Scientist: The target is an anti-sigma factor antagonist from Pseudomonadales: MTSENTVSLRPATRFDFNSFRDFRNAYEAALENTAVRLLIVDMKDVQYIDSAALGILLLLRDRATSLNKQVELHNLQGTAKEVLEIANFQKIFTIR

The starting binder is a nanobody, numbered sequentially along its chain: EVKLVESGGGLVQPGGSLRLSCAASGRILSEYILGWYRQTPGKQRDLVAGIFSPLMALYGDSVKGRFTISRDNTKNTVYLQMNSLKPEDTAVYYCAARPGHGPRPVTPIYWGQGTQVTVSS

This is the structural model for those sequences.
Amino acid sequence: MTSENTVSLRPATRFDFNSFRDFRNAYEAALENTAVRLLIVDMKDVQYIDSAALGILLLLRDRATSLNKQVELHNLQGTAKEVLEIANFQKIFTIR
Amino acid sequence: EVKLVESGGGLVQPGGSLRLSCAASGRILSEYILGWYRQTPGKQRDLVAGIFSPLMALYGDSVKGRFTISRDNTKNTVYLQMNSLKPEDTAVYYCAARPGHGPRPVTPIYWGQGTQVTVSS
Repeated sequence: MTSENTVSLRPATRFDFNSFRDFRNAYEAALENTAVRLLIVDMKDVQYIDSAALGILLLLRDRATSLNKQVELHNLQGTAKEVLEIANFQKIFTIR
Repeated sequence: EVKLVESGGGLVQPGGSLRLSCAASGRILSEYILGWYRQTPGKQRDLVAGIFSPLMALYGDSVKGRFTISRDNTKNTVYLQMNSLKPEDTAVYYCAARPGHGPRPVTPIYWGQGTQVTVSS
């Protein structure tokens, strides 16, 4: 049995301004775990994303980097994928 | 003070399901972030799942897609539905709570006594 090195956070259907307090609380809890090296933001359920959510993803990346931890975005689809591609997030996140 | 009581553990075959419950008494759950952790002998307690709102949950990657955390505020209860169980899920499972505020939520401050889950053929 080994400690968890990877944790997944899965936002709901709308990932927008109203989500970011809970999202921040969740990713801070994940990053405080010293065993965790990789945080996955699983976008499988996300159908809508706005500019506030883009901003919080950037804050998450900066926070994780300061702790020598990695963040990946997984399962992007639909409109959320289009928005992130237009914003060139593939240049600053590993997207899978 | 918050008291946490886990239930629902037991022996189950691989591929089976269990549902853990964590009943909280004392203060209302809305003031706390609740989660499930698990521990095997000689290891640290590992995060299994945490619930931050009805719309925001966190999972360890080894349980993602198989386990679901949920919360019933009217009953002050948090649940962990565990499906497709594997032998490596064998552990003592703890319900834990920490304040839902503060600049740096690090570790839970209230813990239940734990419930054993054993997955074996």

Colleague: All structures and effects here come from computation, not from experiment.

Scientist: In CDR2, binder Leu58 rests against target Val7, Leu9 and Ala30. Would you expect L58I to loosen the binder's hold?

Colleague: Yes, the predicted hold is far weaker, and the mutant cannot be placed reliably. Isoleucine is just as hydrophobic but branches nearer the backbone, so shape probably matters where the target's strand meets its helix.

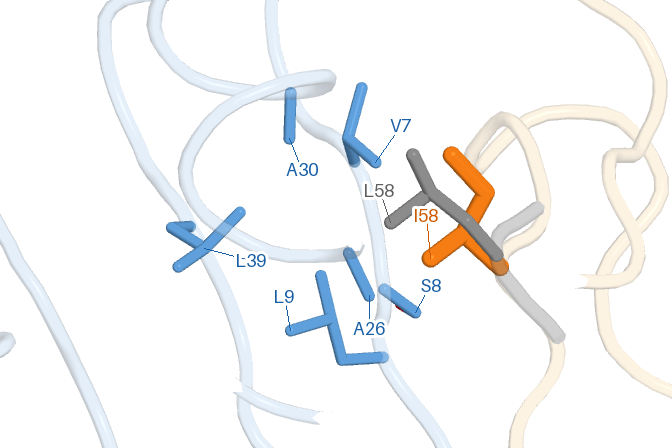
L58I near target Val7, Leu9 and Ala30, with the old side chain gray, the new one orange and target residues blue. In every panel, a dashed line is a polar contact in that particular model; the text follows the consensus of the predictions, so the two can differ.

Scientist: Binder Pro54 has no steady target contact. Should I prioritize P54N?

Colleague: There is no particular reason to on this template; predicted binding is about the same. Asn54 reaches target Asp22, but neighboring binder residues lose contact with target Ala12, Ala29 and Ala30, which may cancel the gain.

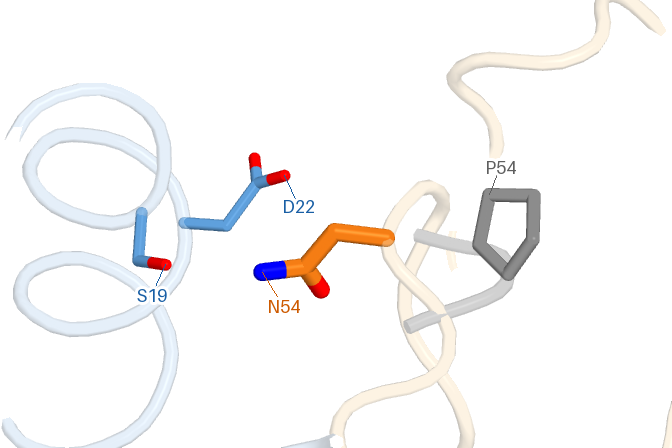
P54N beside target Ser19 and Asp22.

Scientist: Binder Glu31, in CDR1, also lacks a steady contact. True or false: E31D would cost some binding.

Colleague: False; binding is predicted to be retained. The shorter acid only grazes target Arg21, so little seems to be at stake.

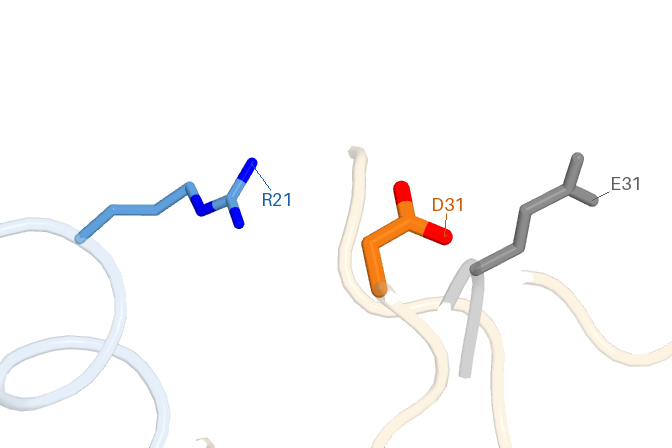
E31D near target Arg21, with the old binder laid onto the new pose.

Scientist: In CDR3, binder Arg98 lies against target Ala29. Does R98F improve binding?

Colleague: No, it makes predicted binding worse, and no dependable pose emerges. A rigid, uncharged ring may be a poor substitute for arginine's flexible stem and charged tip beside this helix.

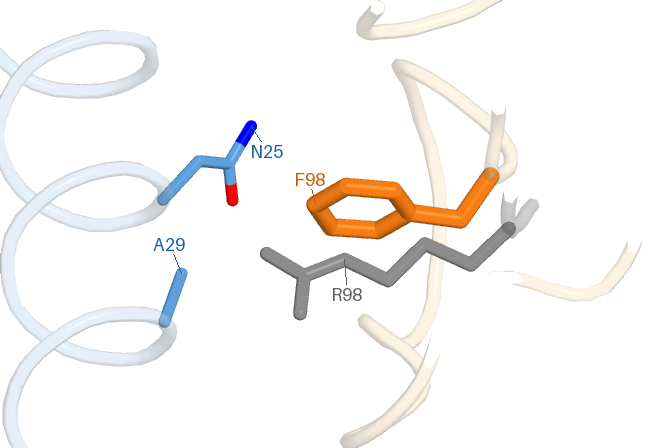
R98F beside target Asn25 and Ala29.

Scientist: Binder Thr107 makes no consistent contact. How does T107S change affinity?

Colleague: The computed affinity hardly moves. Ser107 just brushes target Glu32, and the lost methyl group was probably contributing little.

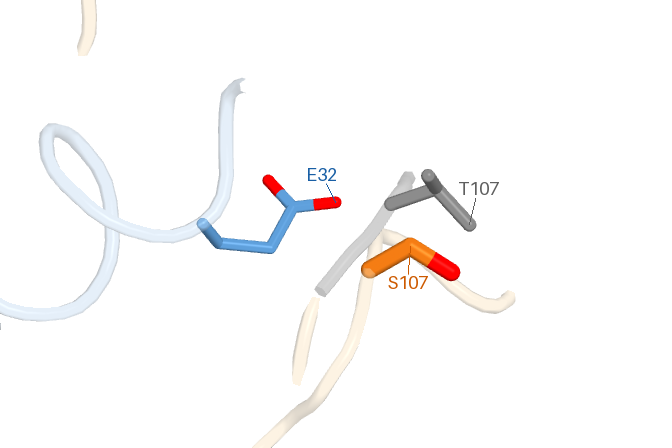
T107S near target Glu32.

Scientist: Back at binder Leu58, against target Val7, Leu9 and Ala30, would you expect L58W to loosen the hold?

Colleague: Yes, the prediction is a much looser hold, with no trustworthy pose. Tryptophan is probably too bulky. Together with L58I, this suggests that being hydrophobic is not enough here.

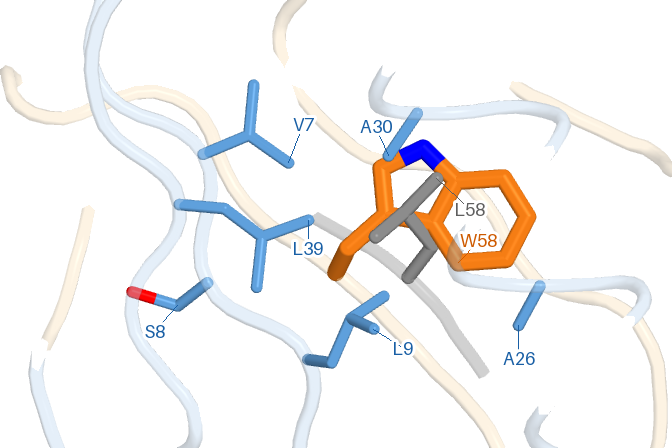
L58W among target Val7, Leu9, Ala26 and Ala30.

Scientist: Should I prioritize R98L, which replaces the binder arginine lying on target Ala29?

Colleague: No, deprioritize it; predicted binding falls sharply. The binder's placement becomes uncertain. Leucine could in principle cover an alanine, so I infer that arginine's reach or charged end matters.

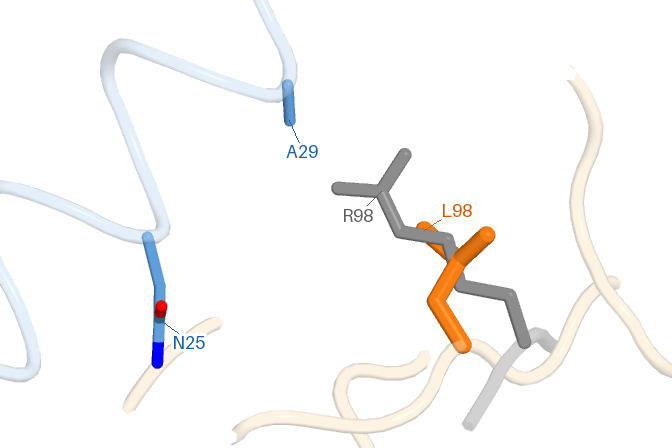
R98L beside target Asn25 and Ala29.

Scientist: Binder Pro105 skims target Ala29 and Glu32. True or false: P105G would cost some binding.

Colleague: False; modelled binding is essentially retained. Gly105 still lightly touches target Glu32, and proline's rigidity appears dispensable at this edge of the interface.

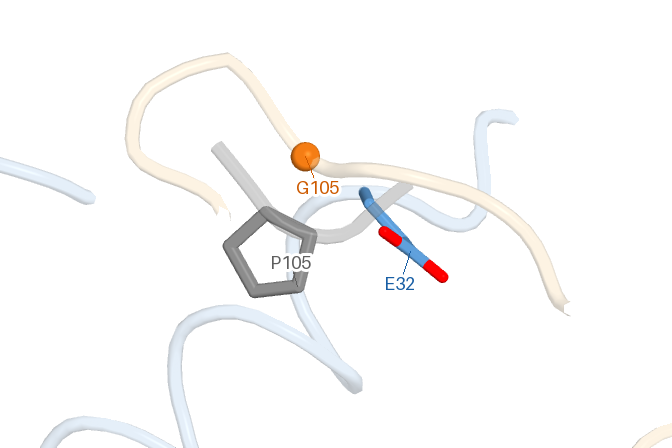
P105G near target Glu32, with the old binder overlaid on the new pose.

Scientist: Binder Phe52 covers Asn25, Ala26 and Ala29 on the target helix. Does F52L improve binding?

Colleague: No, predicted binding is far worse. There is no reliable pose to inspect, but small alanines plausibly leave a shallow surface that a broad ring covers better than leucine.

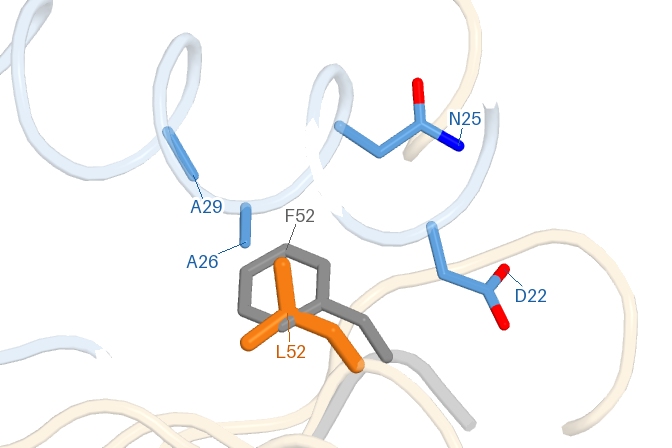
F52L facing target Asp22, Asn25, Ala26 and Ala29.

Scientist: Binder Leu55 touches Ala12 in a target loop. How does L55N change affinity?

Colleague: It is predicted to raise it, and this mutant becomes the template. Asn55 keeps that contact, and binder Arg38 now meets target Met1. A polar side chain may suit this spot, though the contacts don't clearly explain the gain.

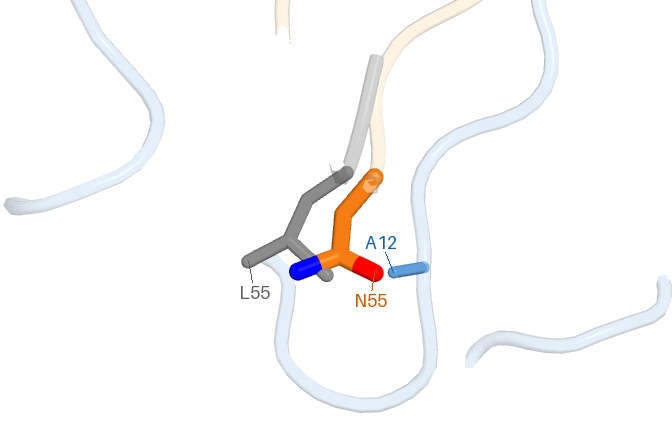
L55N beside target Ala12.

Scientist: Binder Ile33 has no steady contact, binder Ala57 pairs backbones with target Arg10, and binder Val106 grazes target Glu32. Would you expect I33L/A57T/V106S to loosen the hold?

Colleague: No, the predicted hold tightens, so all three join L55N in the template. Leu33 reaches target Asn25, while Thr57 and Ser106 keep their predecessors' contacts. Binder Gln44 hydrogen-bonds to target Thr34 and binder Asp46 meets target Glu4, although binder Arg104 nears like-charged target Arg63 and binder Arg38 leaves target Met1. Threonine favors strands and might steady the backbone pairing, but no single mutation can take the credit.

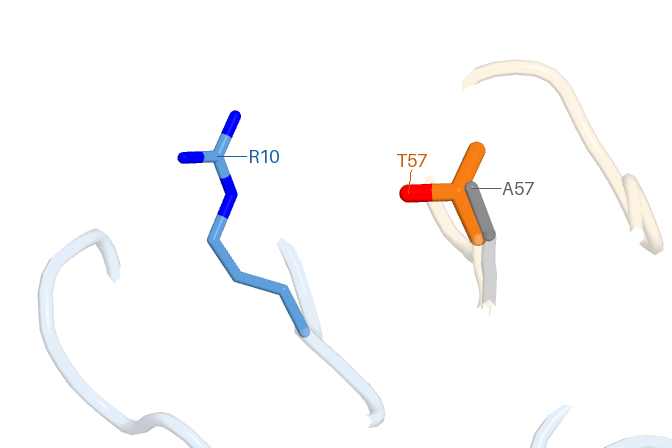
A57T beside target Arg10.

Scientist: In this template, binder Leu58 still sits against target Val7, Leu9 and Ala30. Should I prioritize L58I here?

Colleague: No, predicted binding falls. Ile58 touches the same residues, but the new contacts with target Thr34 and Glu4 disappear. Its different branching may shift how the whole binder sits.

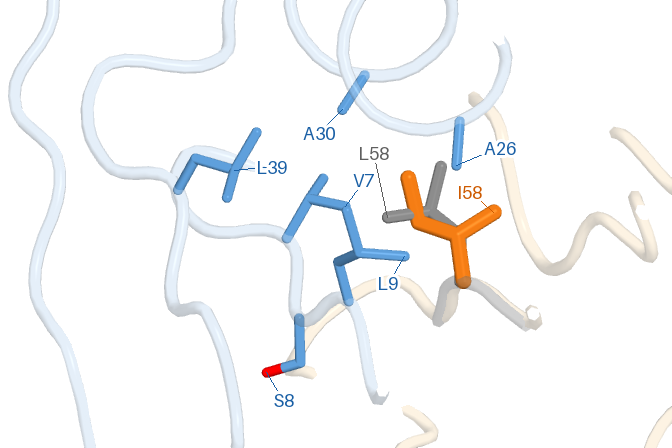
L58I among target Val7, Leu9, Ala26 and Ala30.

Scientist: Binder Gly100 lightly touches target Arg21 and Asn25. True or false: G100Y would cost some binding.

Colleague: False; computed binding stays about level, and the template stands. Tyr100 leans on target Arg21, and binder Pro105 on target Glu28. However, binder Ser53 and Asn55 lose hydrogen bonds to target Asp22 and Ala12, respectively, which may offset the extra packing.

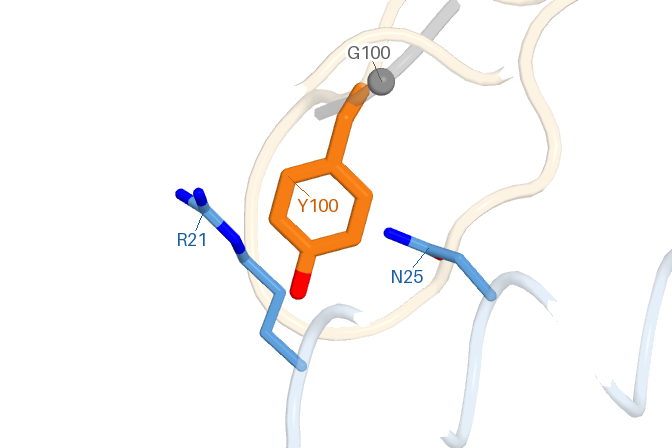
G100Y beside target Arg21 and Asn25.

Scientist: Binder Pro54 still has no steady contact. Does P54N improve binding on this template?

Colleague: Yes, it is predicted to, and it joins the template. Asn54 only brushes target Ala12 and Asp22, but other contacts rearrange. Binder Glu31 meets target Arg21, binder Phe52 shifts from target Ala29 toward Asp22, and binder Asp46 trades packing against target Ser3 for a hydrogen bond to target Asn33. Binder Leu33 comes off target Asn25. Removing proline may let CDR2 resettle, and since this mutation was neutral earlier, its benefit seems to depend on the others.

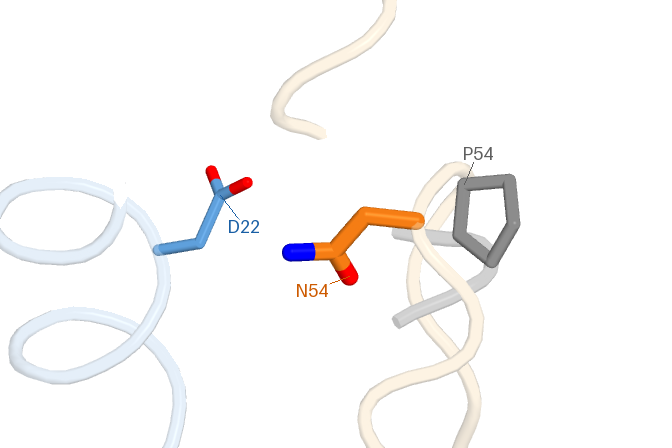
P54N near target Asp22.

Scientist: Binder Arg98 now rests on target Ala29 and forms a salt bridge with target Glu32. How does R98K change affinity?

Colleague: It is expected to lower it greatly. Lysine keeps the salt bridge but loses the packing. Binder Leu58 also leaves target Ala26, though binder Asn54 settles against target Asp22. Charge alone seems insufficient, so arginine's length and flat guanidinium group probably count too.

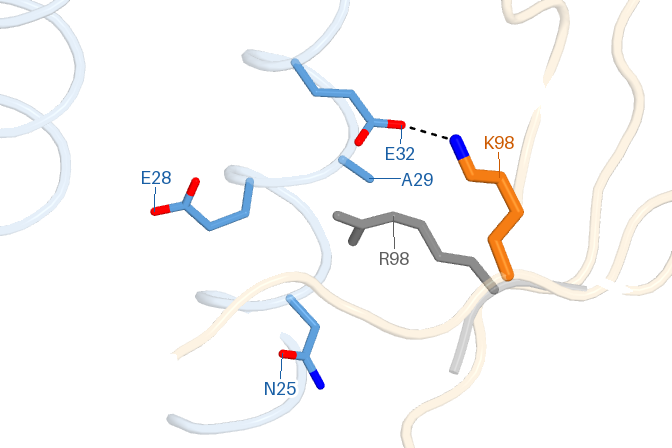
R98K facing target Asn25, Glu28, Ala29 and Glu32.

Scientist: Binder Met56 nestles among target Leu9, Pro11, Asp22 and Phe23. Would you expect M56L to loosen the hold?

Colleague: Yes, the modelled hold loosens. Leucine keeps those partners and adds target Ala26, so the contacts don't explain the loss. Unbranched, flexible methionine may fit more comfortably between strand and helix.

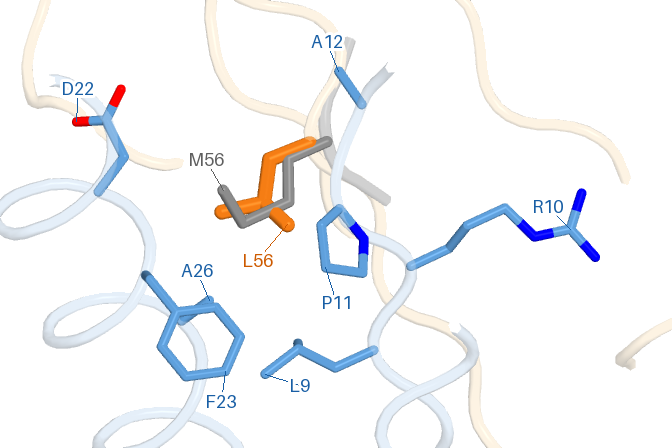
M56L among target Leu9, Pro11, Asp22, Phe23 and Ala26.

Scientist: Binder Leu58 now touches target Leu9 and Ala26, binder Arg98 engages target Ala29 and Glu32, and binder Gly100 skims target Asn25. Should I prioritize L58I/R98K/G100Y?

Colleague: No, predicted binding drops steeply. Tyr100 hydrogen-bonds to target Asp22 and lies against target Asn25, but Lys98 keeps only the salt bridge, and Ile58 exchanges target Ala26 for Val7 and Ala30. Binder Glu31 and Asp46 lose their links to target Arg21 and Asn33. L58I and R98K each hurt alone, making them the likely causes.

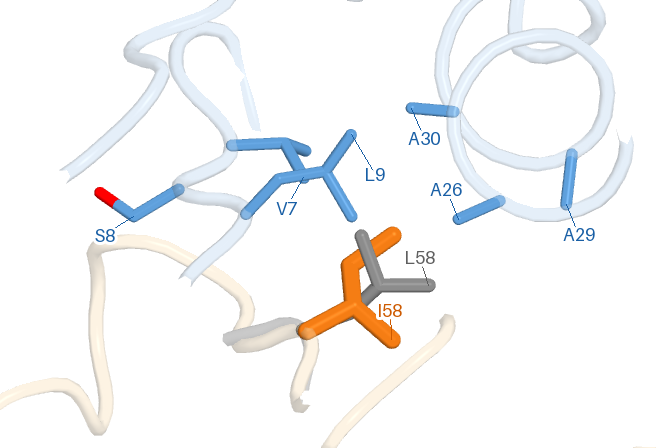
L58I near target Val7, Leu9, Ala26 and Ala30.

Scientist: Binder Glu31 lies against target Arg21, binder Pro103 has no steady contact, and binder Ile109 grazes target Glu32. True or false: E31R/P103Y/I109H would cost some binding.

Colleague: True, a loss is predicted. Arg31 gains a backbone hydrogen bond to target Asn25 but puts a positive charge against target Arg21. Tyr103 and His109 make no steady contact, and gains elsewhere, including a hydrogen bond from binder His101 to target Arg24, don't compensate. Repulsion is a plausible cause, although E31R is not isolated here.

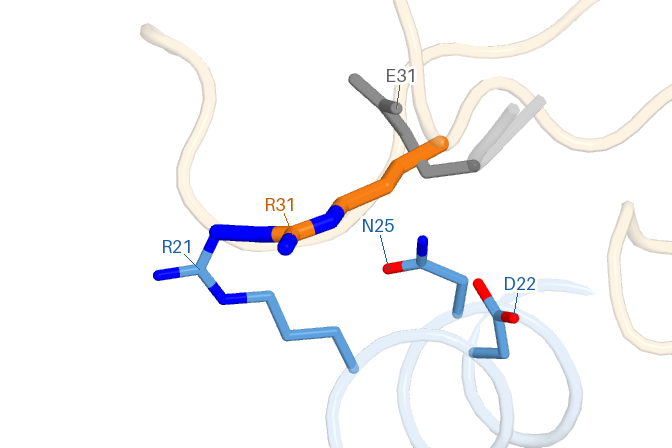
E31R beside target Arg21, Asp22 and Asn25.

Scientist: Binder Glu31 meets target Arg21; binder Met56 meets target Leu9, Pro11, Asp22 and Phe23; and binder Leu58 meets target Leu9 and Ala26. How does E31D/M56L/L58I change affinity?

Colleague: Predicted affinity falls a long way. Asp31 keeps its partner, but Leu56 loses target Leu9 and Asp22, Ile58 again moves off target Ala26, and binder Asp46 loses its hydrogen bond to target Asn33. M56L and L58I are each unfavorable alone, and may compound one another by disturbing the same hydrophobic patch.

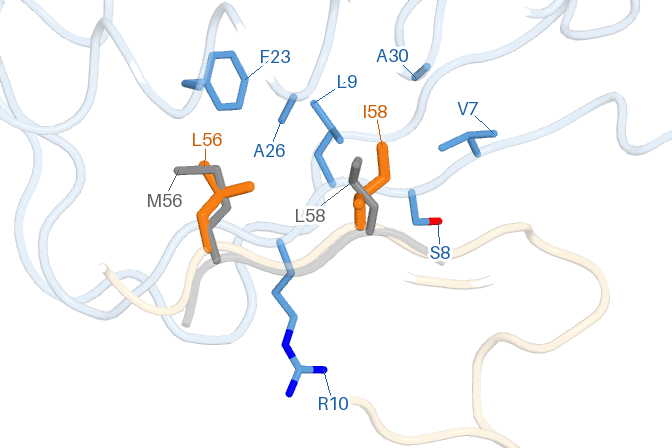
M56L/L58I among target Val7, Leu9, Phe23, Ala26 and Ala30.

Scientist: Which design comes out best overall?

Colleague: The template carrying I33L/P54N/L55N/A57T/V106S, which has a confidently modelled interface and is predicted to bind far better than the start: EVKLVESGGGLVQPGGSLRLSCAASGRILSEYLLGWYRQTPGKQRDLVAGIFSNNMTLYGDSVKGRFTISRDNTKNTVYLQMNSLKPEDTAVYYCAARPGHGPRPSTPIYWGQGTQVTVSS

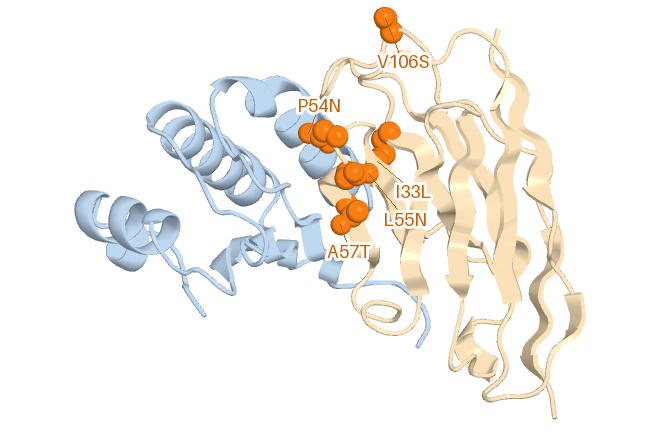
The final complex, with the target pale blue, the binder pale orange and side chains that differ from the start as orange spheres.

Scientist: So what does this target want from a binder?

Colleague: The predictions favor a binder that pairs with the target's strand and covers the adjoining helix. Binder Thr57, Tyr59 and Asp61 make backbone hydrogen bonds with target Arg10, Ser8 and Thr6. Polar framework residues add support: binder Ser62 bonds to target Glu4, binder Lys64 to target Ser8 and Asp42, and binder Gln44 and Asp46 to target Asn33.

Among the binder's side chains, they favor an aromatic Phe52 over the helix, a flexible Met56 and a closely fitting Leu58 around target Leu9, and Arg98, which combines packing on target Ala29 with a salt bridge to target Glu32. Asparagine suits binder position 55, and also 54 once the other retained mutations are present. Binder positions 100, 105 and 107 tolerate the changes tried without benefiting.

A positive charge facing target Arg21 is probably best avoided, though that evidence is indirect. Above all, the predictions argue against replacing binder Phe52, Met56, Leu58 or Arg98, where even conservative substitutions weaken computed binding.